Replacements in an antibody Fv directed at the dmxL2 carrier domain

The target was the carrier domain of the highly reducing polyketide synthase dmxL2 from Cryptosporiopsis sp.: EASDSVLEALVRQVAKMFQTPPSEIDTSRFLHSYGIDSLVAIEIVNWVMREAKSTMTVFDVLAGVPMTTFCNRIAAKS

The starting Fv, numbered sequentially along its heavy (H:) and light (L:) chains, was: VH: EVQLVESGGGLVQPGGSLRLSCAASGFTVDDYIMSWVRQAPGKGPEWVANIFPGSDLTHYVDSVKGRFTISRDNAKNSLYLQMNSLRAEDTAVYYCARLENDSGTRFYWGQGTLVTVSS VL: DIQMTQSPSSLSASVGDRVTVTCRASEFIYDHLNWYQQKPGKAPKVLIYAADNLESGVPSRFSGSGSGTDFTLTISSLQPEDFATYYCQQYKDLPVTFGQGTKLEIK

The two are predicted to dock like this:
Amino acid sequence: EASDSVLEALVRQVAKMFQTPPSEIDTSRFLHSYGIDSLVAIEIVNWVMREAKSTMTVFDVLAGVPMTTFCNRIAAKS
Amino acid sequence: EVQLVESGGGLVQPGGSLRLSCAASGFTVDDYIMSWVRQAPGKGPEWVANIFPGSDLTHYVDSVKGRFTISRDNAKNSLYLQMNSLRAEDTAVYYCARLENDSGTRFYWGQGTLVTVSS
Amino acid sequence: DIQMTQSPSSLSASVGDRVTVTCRASEFIYDHLNWYQQKPGKAPKVLIYAADNLESGVPSRFSGSGSGTDFTLTISSLQPEDFATYYCQQYKDLPVTFGQGTKLEIK
């Protein structure tokens, strides 16, 4: 599905931002559990706009939902 | 039924301290971005602070940094605002608020508690 | 910080009138704009979210429009309970900011 494609891309981006192998990213965890602050959240928002044409906000990134849920929201707003 | 009930407001001298409390019911505070928003007499609301779900991440408006501390007690399902070094410009009604996180980032507000900072 | 400028600051109108109030953002905010109603002694209450979506339980005489920097709240036929102050609020960036309000008074 479109959300699965978005999830794969997000995992690679998060892994890159935190210099961590993608295989170590647990998609059932909250985005902010990887130490995402407001500056990194803005970077994710910008990346989402560029790659998925989705107008997410910092509040969506920091909402405390699993990465899978976040990606479903991205896909719904594309 | 979702309810947010603020308490702890009152009259305090400049330089003094107050601790505001917010008792939440009908939802779990750690599942939502929780906020304090204030409104000075005759003015529009001003966001003060957020605490983010599942973490100790907090964010403050510049005018209160170093003076105010937002905190959460998950066992009591409650939100707090510790206000130190109070100034006259901190005079406002303080609202506890829950941020909706499914569409639009909008506030659902409590009834508010009045803080007056005056000599 | 994104500044939100509302106009007019106050407005007098009669029951049954069509009322329009505006909100302008100092930078592009897409549709990331909410409208609130506040009655004296009460907390603000959400009317419209994401520029043009009616909050559940809000009467259909309220509507929102606009995107980018210019937004409008419209009340199609004013009722006695609509005399209040109206605020816009952006959520595109931190910090969240509100307009200064538009006070709607009975004529």
């Amino acid at each position: 599905e479109a959300s699965d494609s978005v999830l794969e891309a997000l995992v690679r981006q998060v892994a890159k931002m935190f210099q961590t192998p993608p295989s170590e990213i647990d998609t059932s965890r909250f985005l902010h559990s990887y130490g995402i602050d407001s500056l990194v959240a803005i970077e994710i928002v910008n990346w989402v706009m560029r790659e998925a044409k989705s107008t997410m906000t910092v509040f969506d990134v920091l909402a405390g939902v699993p990465m899978t849920t976040f990606c479903n929201r991205i896909a719904a707003k594309s | 039924e979702v309810q947010l009930v603020e308490s702890g407001g009152g009259l305090v001298q400049p330089g003094g301290s107050l601790r505001l409390s917010c008792a939440a019911s009908g939802f779990t505070v750690d599942d939502y971005i929780m906020s304090w928003v204030r409104q000075a007499p005759g003015k529009g609301p001003e966001w003060v602070a957020n605490i983010f779900p599942g973490s100790d991440l907090t964010h403050y408006v510049d005018s209160v940094k170093g003076r105010f501390t937002i905190s959460r007690d998950n066992a009591k399902n409650s939100l707090y605002l510790q206000m130190n070094s109070l100034r006259a410009e901190d005079t406002a009604v303080y609202y506890c608020a829950r941020l909706e996180n499914d569409s639009g980032t909008r506030f659902y507000w409590g009834q508010g508690t009045l803080v007056t900072v005056s000599s | 910080d994104i500044q939100m400028t509302q106009s007019p600051s106050s407005l007098s109108a009669s029951v049954g009138d069509r009322v329009t109030v505006t909100c302008r953002a100092s930078e592009f905010i897409y549709d990331h704009l909410n409208w609130y109603q506040q009655k004296p002694g009460k907390a603000p209450k959400v009317l419209i979210y994401a520029a043009d979506n009616l909050e559940s339980g809000v009467p259909s005489r309220f509507s929102g429009s606009g995107s980018g920097t210019d937004f409008t709240l419209t009340i199609s036929s004013l009722q006695p309970e609509d005399f209040a102050t109206y605020y816009c609020q952006q959520y595109k960036d931190l910090p969240v900011t509100f307009g200064q309000g538009t006070k709607l008074e009975i004529k």

Every structure and binding effect described here was a computational prediction, not a measurement.

The first mutant, H:p.Asp31Glu/H:p.Ser55Thr, was predicted to preserve binding at about the level of the starting Fv, which remained the baseline. Old and new residues alike only grazed the target, at Ala63 for H:31 and at His32 for H:55. Both replacements added one carbon and kept the functional group, which probably mattered little at such marginal contacts.

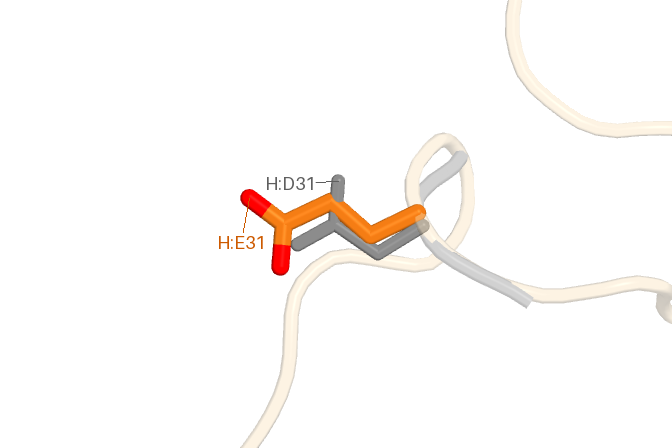
H:p.Asp31Glu, with the old side chain gray and the new one orange; target residues, blue in close-ups, were too distant to draw here. Throughout, dashed lines are the polar contacts of just the one model drawn; only those that persist from model to model count as bonds in the text.

The grip of H:p.Phe52Val/H:p.Leu57Asp/H:p.Asn101Tyr on the target was modelled as looser than before. In the baseline, H:Phe52 and H:Leu57 lay against target Leu62, while H:Asn101 touched target Ala63 and made a backbone hydrogen bond to target Arg73. The mutant could not be placed reliably. Shrinking one partner of Leu62 and charging the other may have spoiled a hydrophobic patch, although the three effects could not be separated.

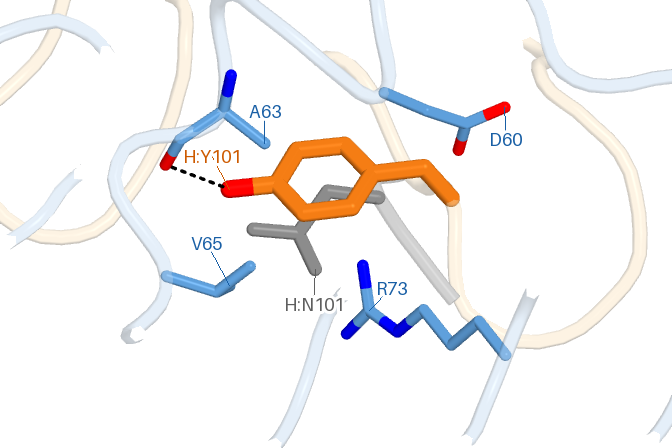
H:p.Asn101Tyr with target Asp60, Ala63, Val65 and Arg73.

With H:p.Asn101Trp alone, binding was expected to decrease relative to the baseline. No dependable model showed what became of the contacts with target Ala63 and Arg73, but the indole may have been too large for the space that asparagine occupied.

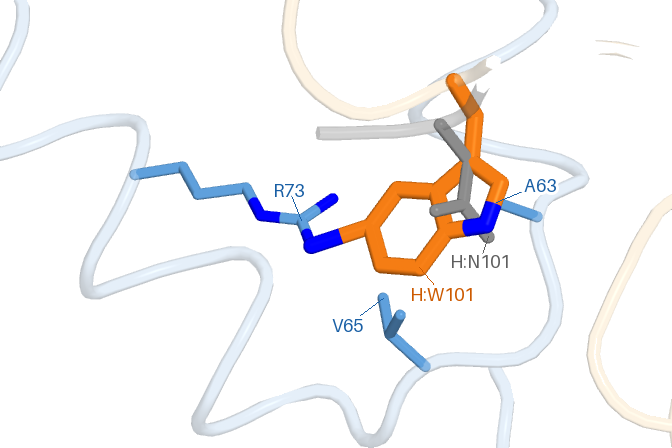
H:p.Asn101Trp with target Ala63, Val65 and Arg73.

The predicted consequence of H:p.Asn101Asp was weakened binding, again without a well-defined complex. Aspartate is about the size of asparagine, so bulk could not be the whole story at this position. A charge may have been poorly tolerated against the methyl group of target Ala63, even with the positive Arg73 nearby.

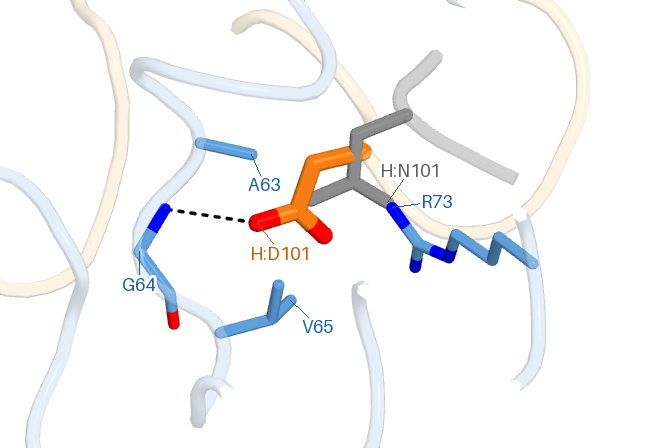
H:p.Asn101Asp with target Ala63, Gly64, Val65 and Arg73.

The H:p.Pro53Ser/H:p.Asn101Tyr mutant had a looser computed grip than the baseline. H:Pro53 had rested on target Ala63 and Gly64 and made a backbone hydrogen bond to target His32; the mutant's contacts were uncertain. Serine might have relaxed a loop held rigid by proline, or the large aromatic ring at H:101 might have been responsible.

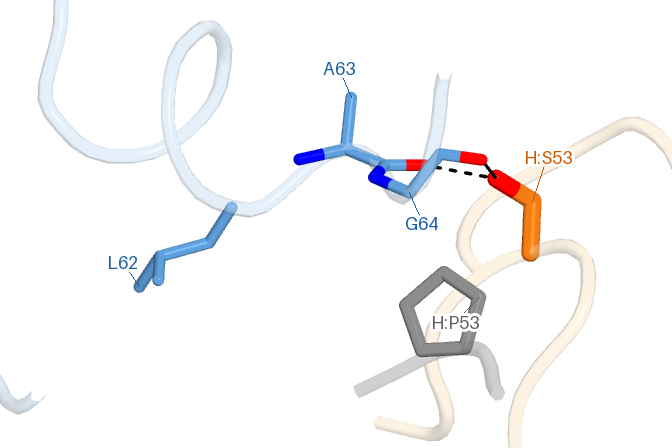
H:p.Pro53Ser with target Leu62, Ala63 and Gly64.

For H:p.Leu57Tyr/L:p.Tyr91Arg/L:p.Leu94Val, binding was expected to fall below the baseline. H:Leu57 had contacted target Leu62, L:Tyr91 target Thr57 and Phe59, and L:Leu94 target Val58 and Phe59. No trustworthy arrangement emerged for the mutant. A positive charge and a shorter side chain beside Phe59 were plausible liabilities, but no single replacement could be blamed.

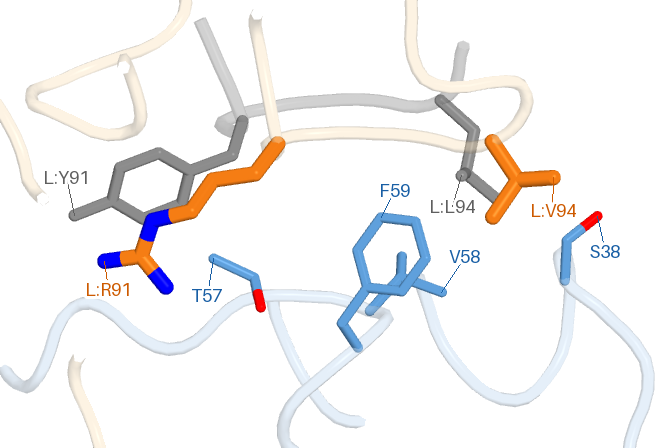
L:p.Tyr91Arg/L:p.Leu94Val with target Ser38, Thr57, Val58 and Phe59.

The computed consequence of H:p.Ile33Tyr/H:p.Phe52Met/H:p.Gly54Leu was weakened binding. H:Ile33 had packed against target Phe59 and Ala63 and H:Phe52 against target Leu62, while H:Gly54 had brushed target His32. Enlarging two residues and removing the ring at H:52 may have disturbed a close fit, though the mutant's placement was too uncertain to tell.

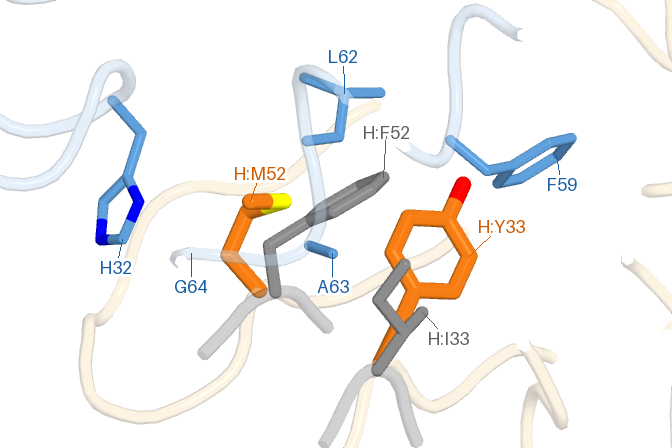
H:p.Ile33Tyr/H:p.Phe52Met with target His32, Phe59, Leu62, Ala63 and Gly64.

The grip of L:p.Lys92Glu was predicted to be tighter than before, and this mutant became the baseline. The lysine had made no steady contact, and the glutamate only skimmed target Thr57. Elsewhere, L:Asp31 gained a salt bridge and L:His32 a hydrogen bond, both to target Lys77, while H:Pro53 lost its packing against target Ala63. The benefit was probably indirect: reversing the charge may have made this part of the light chain more hospitable to the target's lysine.

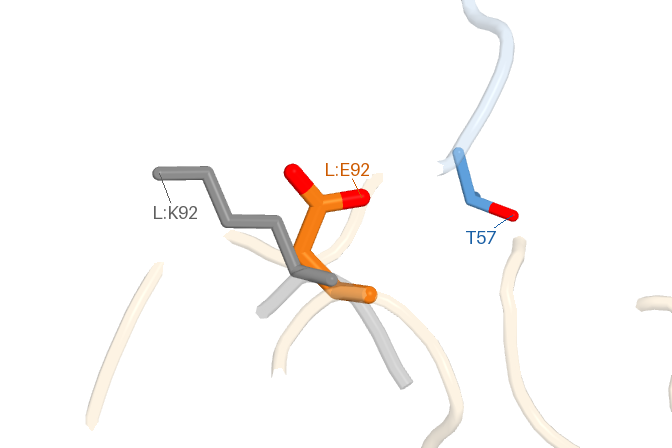
L:p.Lys92Glu with target Thr57.

Once L:p.Asp93Tyr was added, binding was expected to decrease sharply relative to the new baseline. The aspartate had made only glancing contact with target Phe59, and the mutant had no reliable bound structure. So slight a contact did not explain so large a loss, although the bulky ring may have disturbed the loop.

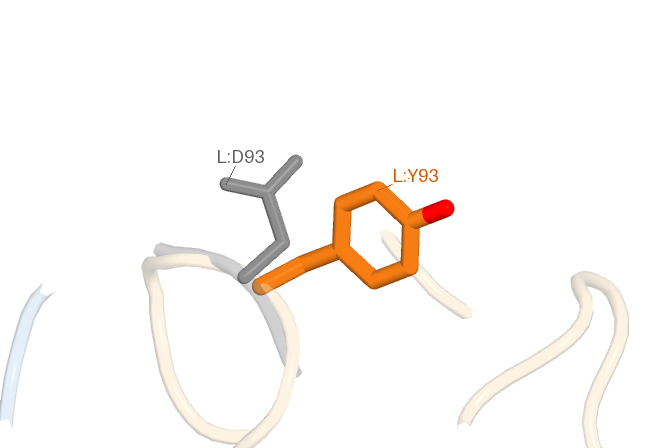
L:p.Asp93Tyr laid onto the baseline's pose, with no target residue near enough to draw.

The predicted consequence of L:p.Leu94Glu was strengthened binding, and the replacement was carried forward. Both residues packed against target Phe59, so the contacts offered no clear explanation. Glutamate's methylene groups may have maintained the packing while its carboxylate suited a partly exposed site.

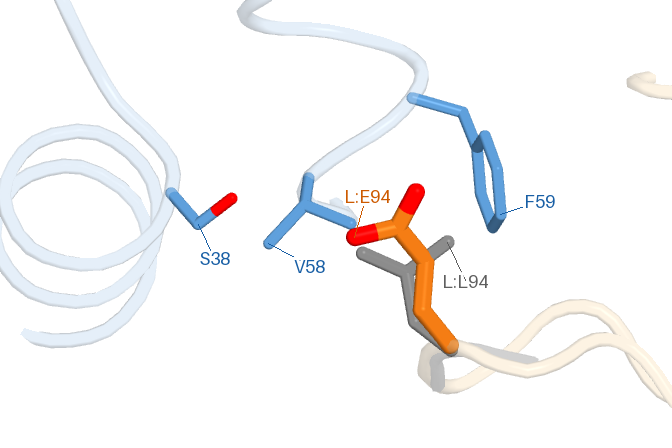
L:p.Leu94Glu with target Ser38, Val58 and Phe59.

The H:p.Phe107Met/L:p.Asp93Ser mutant was modelled as gripping more tightly, and it became the baseline. Neither residue at H:107 steadily touched the target, and L:Ser93 gave up the aspartate's faint contact with target Phe59. Meanwhile H:Ile33 gained packing against target Leu62. This suggested an indirect adjustment of the loops, which could have come from either replacement.

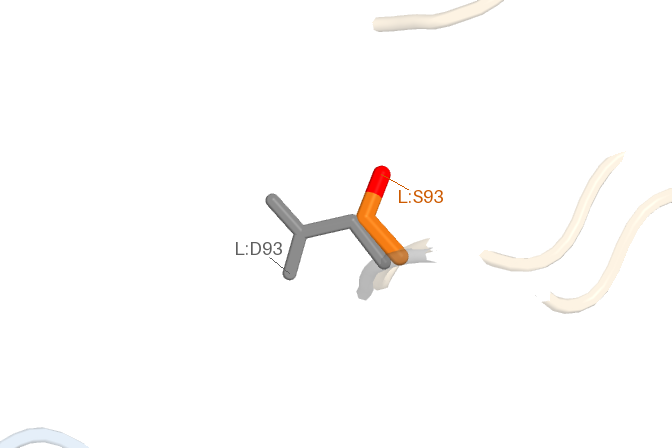
L:p.Asp93Ser, with no target residue near enough to draw.

With H:p.Asp30Ser/H:p.Asn101Val/H:p.Ser103Gly, binding was expected to increase, and all three entered the baseline. H:Asn101 had by then been touching target Val65, still with its backbone hydrogen bond to Arg73; H:Val101 instead lay against target Asp60 and Ala63. H:Gly103 lacked the serine's light touch on Arg73, and H:30 made no steady contact in either form. The unchanged H:Asp102 gained packing and a salt bridge with Arg73, and H:Pro53 regained Ala63. In exchange, H:Ile33 lost its packing against target Leu62, as did H:Leu99 and L:Tyr91 against target Phe59. A compact, nonpolar valine may have fitted where aromatic rings and aspartate had not, and glycine may have helped H:Asp102 turn toward the arginine, but neither was tested alone.

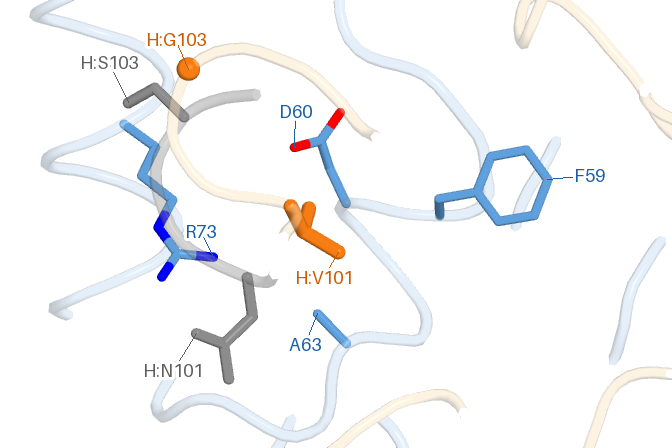
H:p.Asn101Val/H:p.Ser103Gly, the old binder laid onto the new pose, with target Phe59, Asp60, Ala63 and Arg73.

The computed consequence of L:p.Val96Thr was roughly preserved binding, so the baseline kept valine. Threonine lost the valine's contact with target Phe59, but H:Leu99 and L:Tyr91 returned to that ring. These neighbours may have compensated for the more polar side chain.

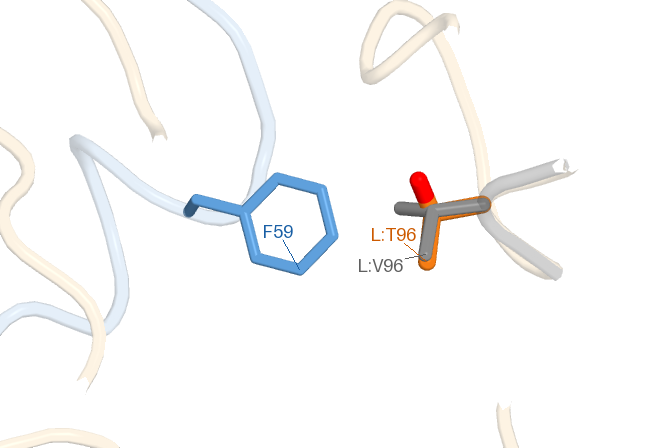
L:p.Val96Thr with target Phe59.

The predicted grip of H:p.Thr105Met was far looser than before. Methionine still met target Phe59, as threonine had, but H:Val101 no longer packed against target Asp60, nor H:Asp102 against target Arg73. The longer side chain probably kept its own contact at the cost of displacing the rest of the loop.

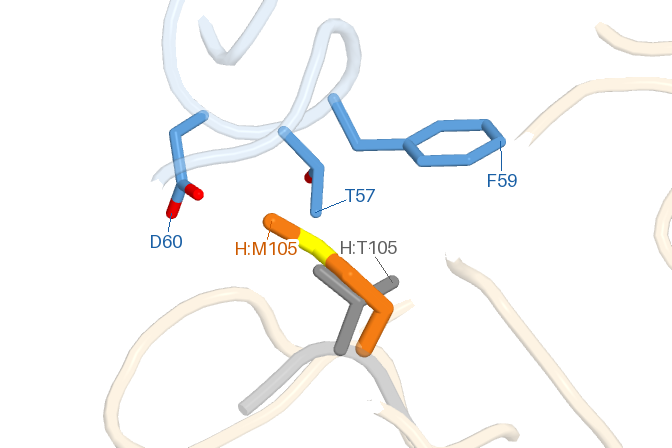
H:p.Thr105Met with target Thr57, Phe59 and Asp60.

For H:p.Pro53Thr/H:p.Gly54Arg/L:p.Asp31Ser, binding was expected to decrease relative to the baseline. Where proline had rested on target Ala63 and Gly64, H:Thr53 hydrogen-bonded to both backbones, still touched Ala63, and took over from H:Gly54 the backbone hydrogen bond to target His32. H:Arg54 reached target Phe30 and H:Leu99 regained target Phe59, but H:Ile33 lost Ala63, and the salt bridge from L:31 to target Lys77 disappeared. The new hydrogen bonds apparently did not repay the losses, among which the salt bridge was one plausible cause.

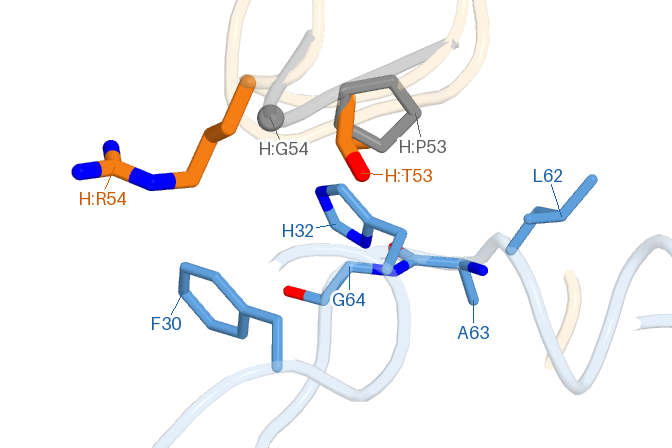
H:p.Pro53Thr/H:p.Gly54Arg with target Phe30, His32, Leu62, Ala63 and Gly64.

The predicted consequence of H:p.Phe52Val/H:p.Asp102Tyr/L:p.Glu92Lys was greatly weakened binding, with no credible model of the complex. The mutant removed a ring that covered target Leu62 and the carboxylate paired with target Arg73, and it undid the earlier favorable charge reversal near target Thr57. Each change could have contributed.

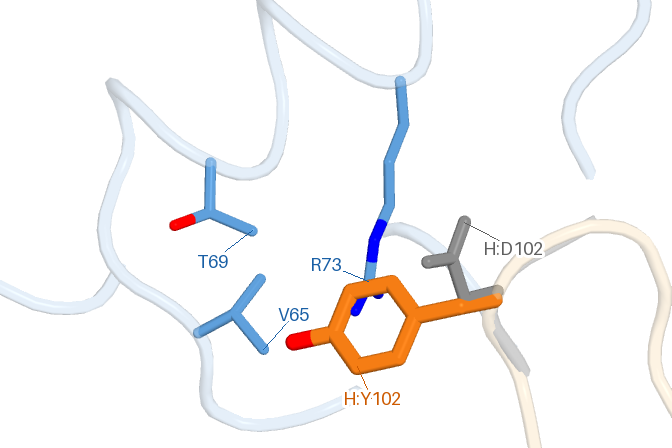
H:p.Asp102Tyr laid onto the baseline's pose, with target Val65, Thr69 and Arg73.

The H:p.Val29Phe/H:p.Asp102Glu mutant had a looser modelled grip than the baseline. Glutamate retained both the packing and the salt bridge with target Arg73, H:29 had no steady contact before or after, and H:Leu99 regained target Phe59. The contacts did not account for the decline; phenylalanine may have strained the antibody's own packing.

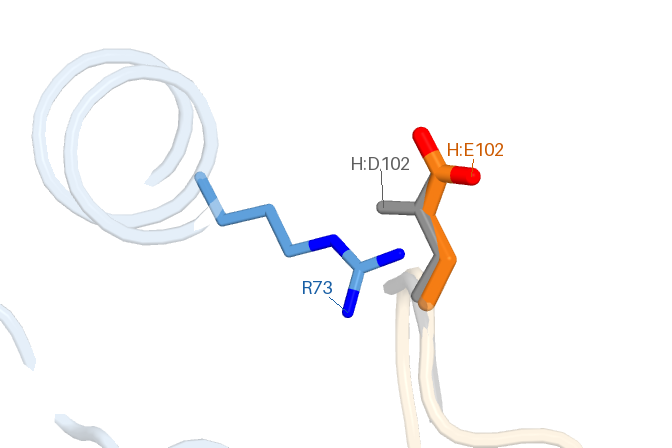
H:p.Asp102Glu with target Arg73.

With H:p.Asp56Ser/H:p.Asp102Glu, binding was expected to stay about level with the baseline, which was retained. Neither residue at H:56 engaged the target steadily, and glutamate again reproduced the aspartate's contacts with target Arg73. Either acid therefore seemed acceptable at H:102, which pointed to H:Phe29 as the previous mutant's liability without proving it.

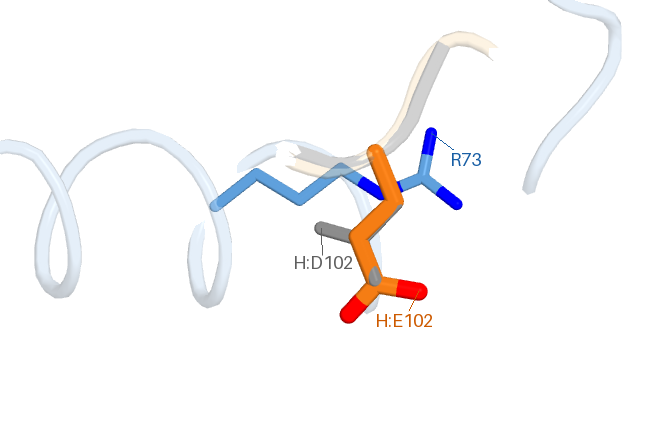
H:p.Asp102Glu beside target Arg73.

The best design combined H:p.Asp30Ser/H:p.Asn101Val/H:p.Ser103Gly/H:p.Phe107Met with L:p.Lys92Glu/L:p.Asp93Ser/L:p.Leu94Glu. Its predicted binding was far better than that of the starting Fv, and its interface was modelled with moderate confidence.

Its sequence was: VH: EVQLVESGGGLVQPGGSLRLSCAASGFTVSDYIMSWVRQAPGKGPEWVANIFPGSDLTHYVDSVKGRFTISRDNAKNSLYLQMNSLRAEDTAVYYCARLEVDGGTRMYWGQGTLVTVSS VL: DIQMTQSPSSLSASVGDRVTVTCRASEFIYDHLNWYQQKPGKAPKVLIYAADNLESGVPSRFSGSGSGTDFTLTISSLQPEDFATYYCQQYESEPVTFGQGTKLEIK

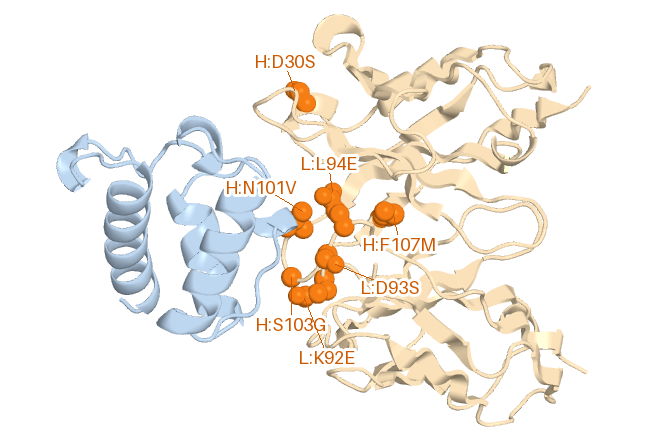
The whole final complex, with the target pale blue, the binder pale orange and side chains that differ from the start as orange spheres.

Taken together, the predictions favored a binder that closely covered the target's nonpolar Phe59, Leu62 and Ala63. Compact side chains at H:Ile33, H:Thr105 and L:Val96 surrounded Phe59, together with L:94, where glutamate was preferred to leucine. The hydrophobic H:Phe52 and H:Leu57 covered Leu62, while H:Ile33, H:Pro53 and the small, uncharged H:Val101 met Ala63. The rings of L:Tyr30, L:His32 and L:Tyr91 lay along target Thr55 and Thr57, and hydrogen bonds joined L:His32 to the Thr55 backbone, the H:Gly54 backbone to target His32, and H:His59 to target Ser38.

Around this core, the predictions favored acidic partners for the target's basic residues: aspartate or glutamate at H:102 for Arg73, and aspartate at L:31 for Lys77, supported by glutamate rather than lysine at L:92. They most directly disfavored tryptophan or aspartate at H:101, methionine at H:105 and tyrosine at L:93. Mutants that replaced H:Phe52, H:Pro53, H:Gly54, H:Leu57 or L:Tyr91 also fared worse, but each carried several replacements, so the case for keeping those residues was less direct.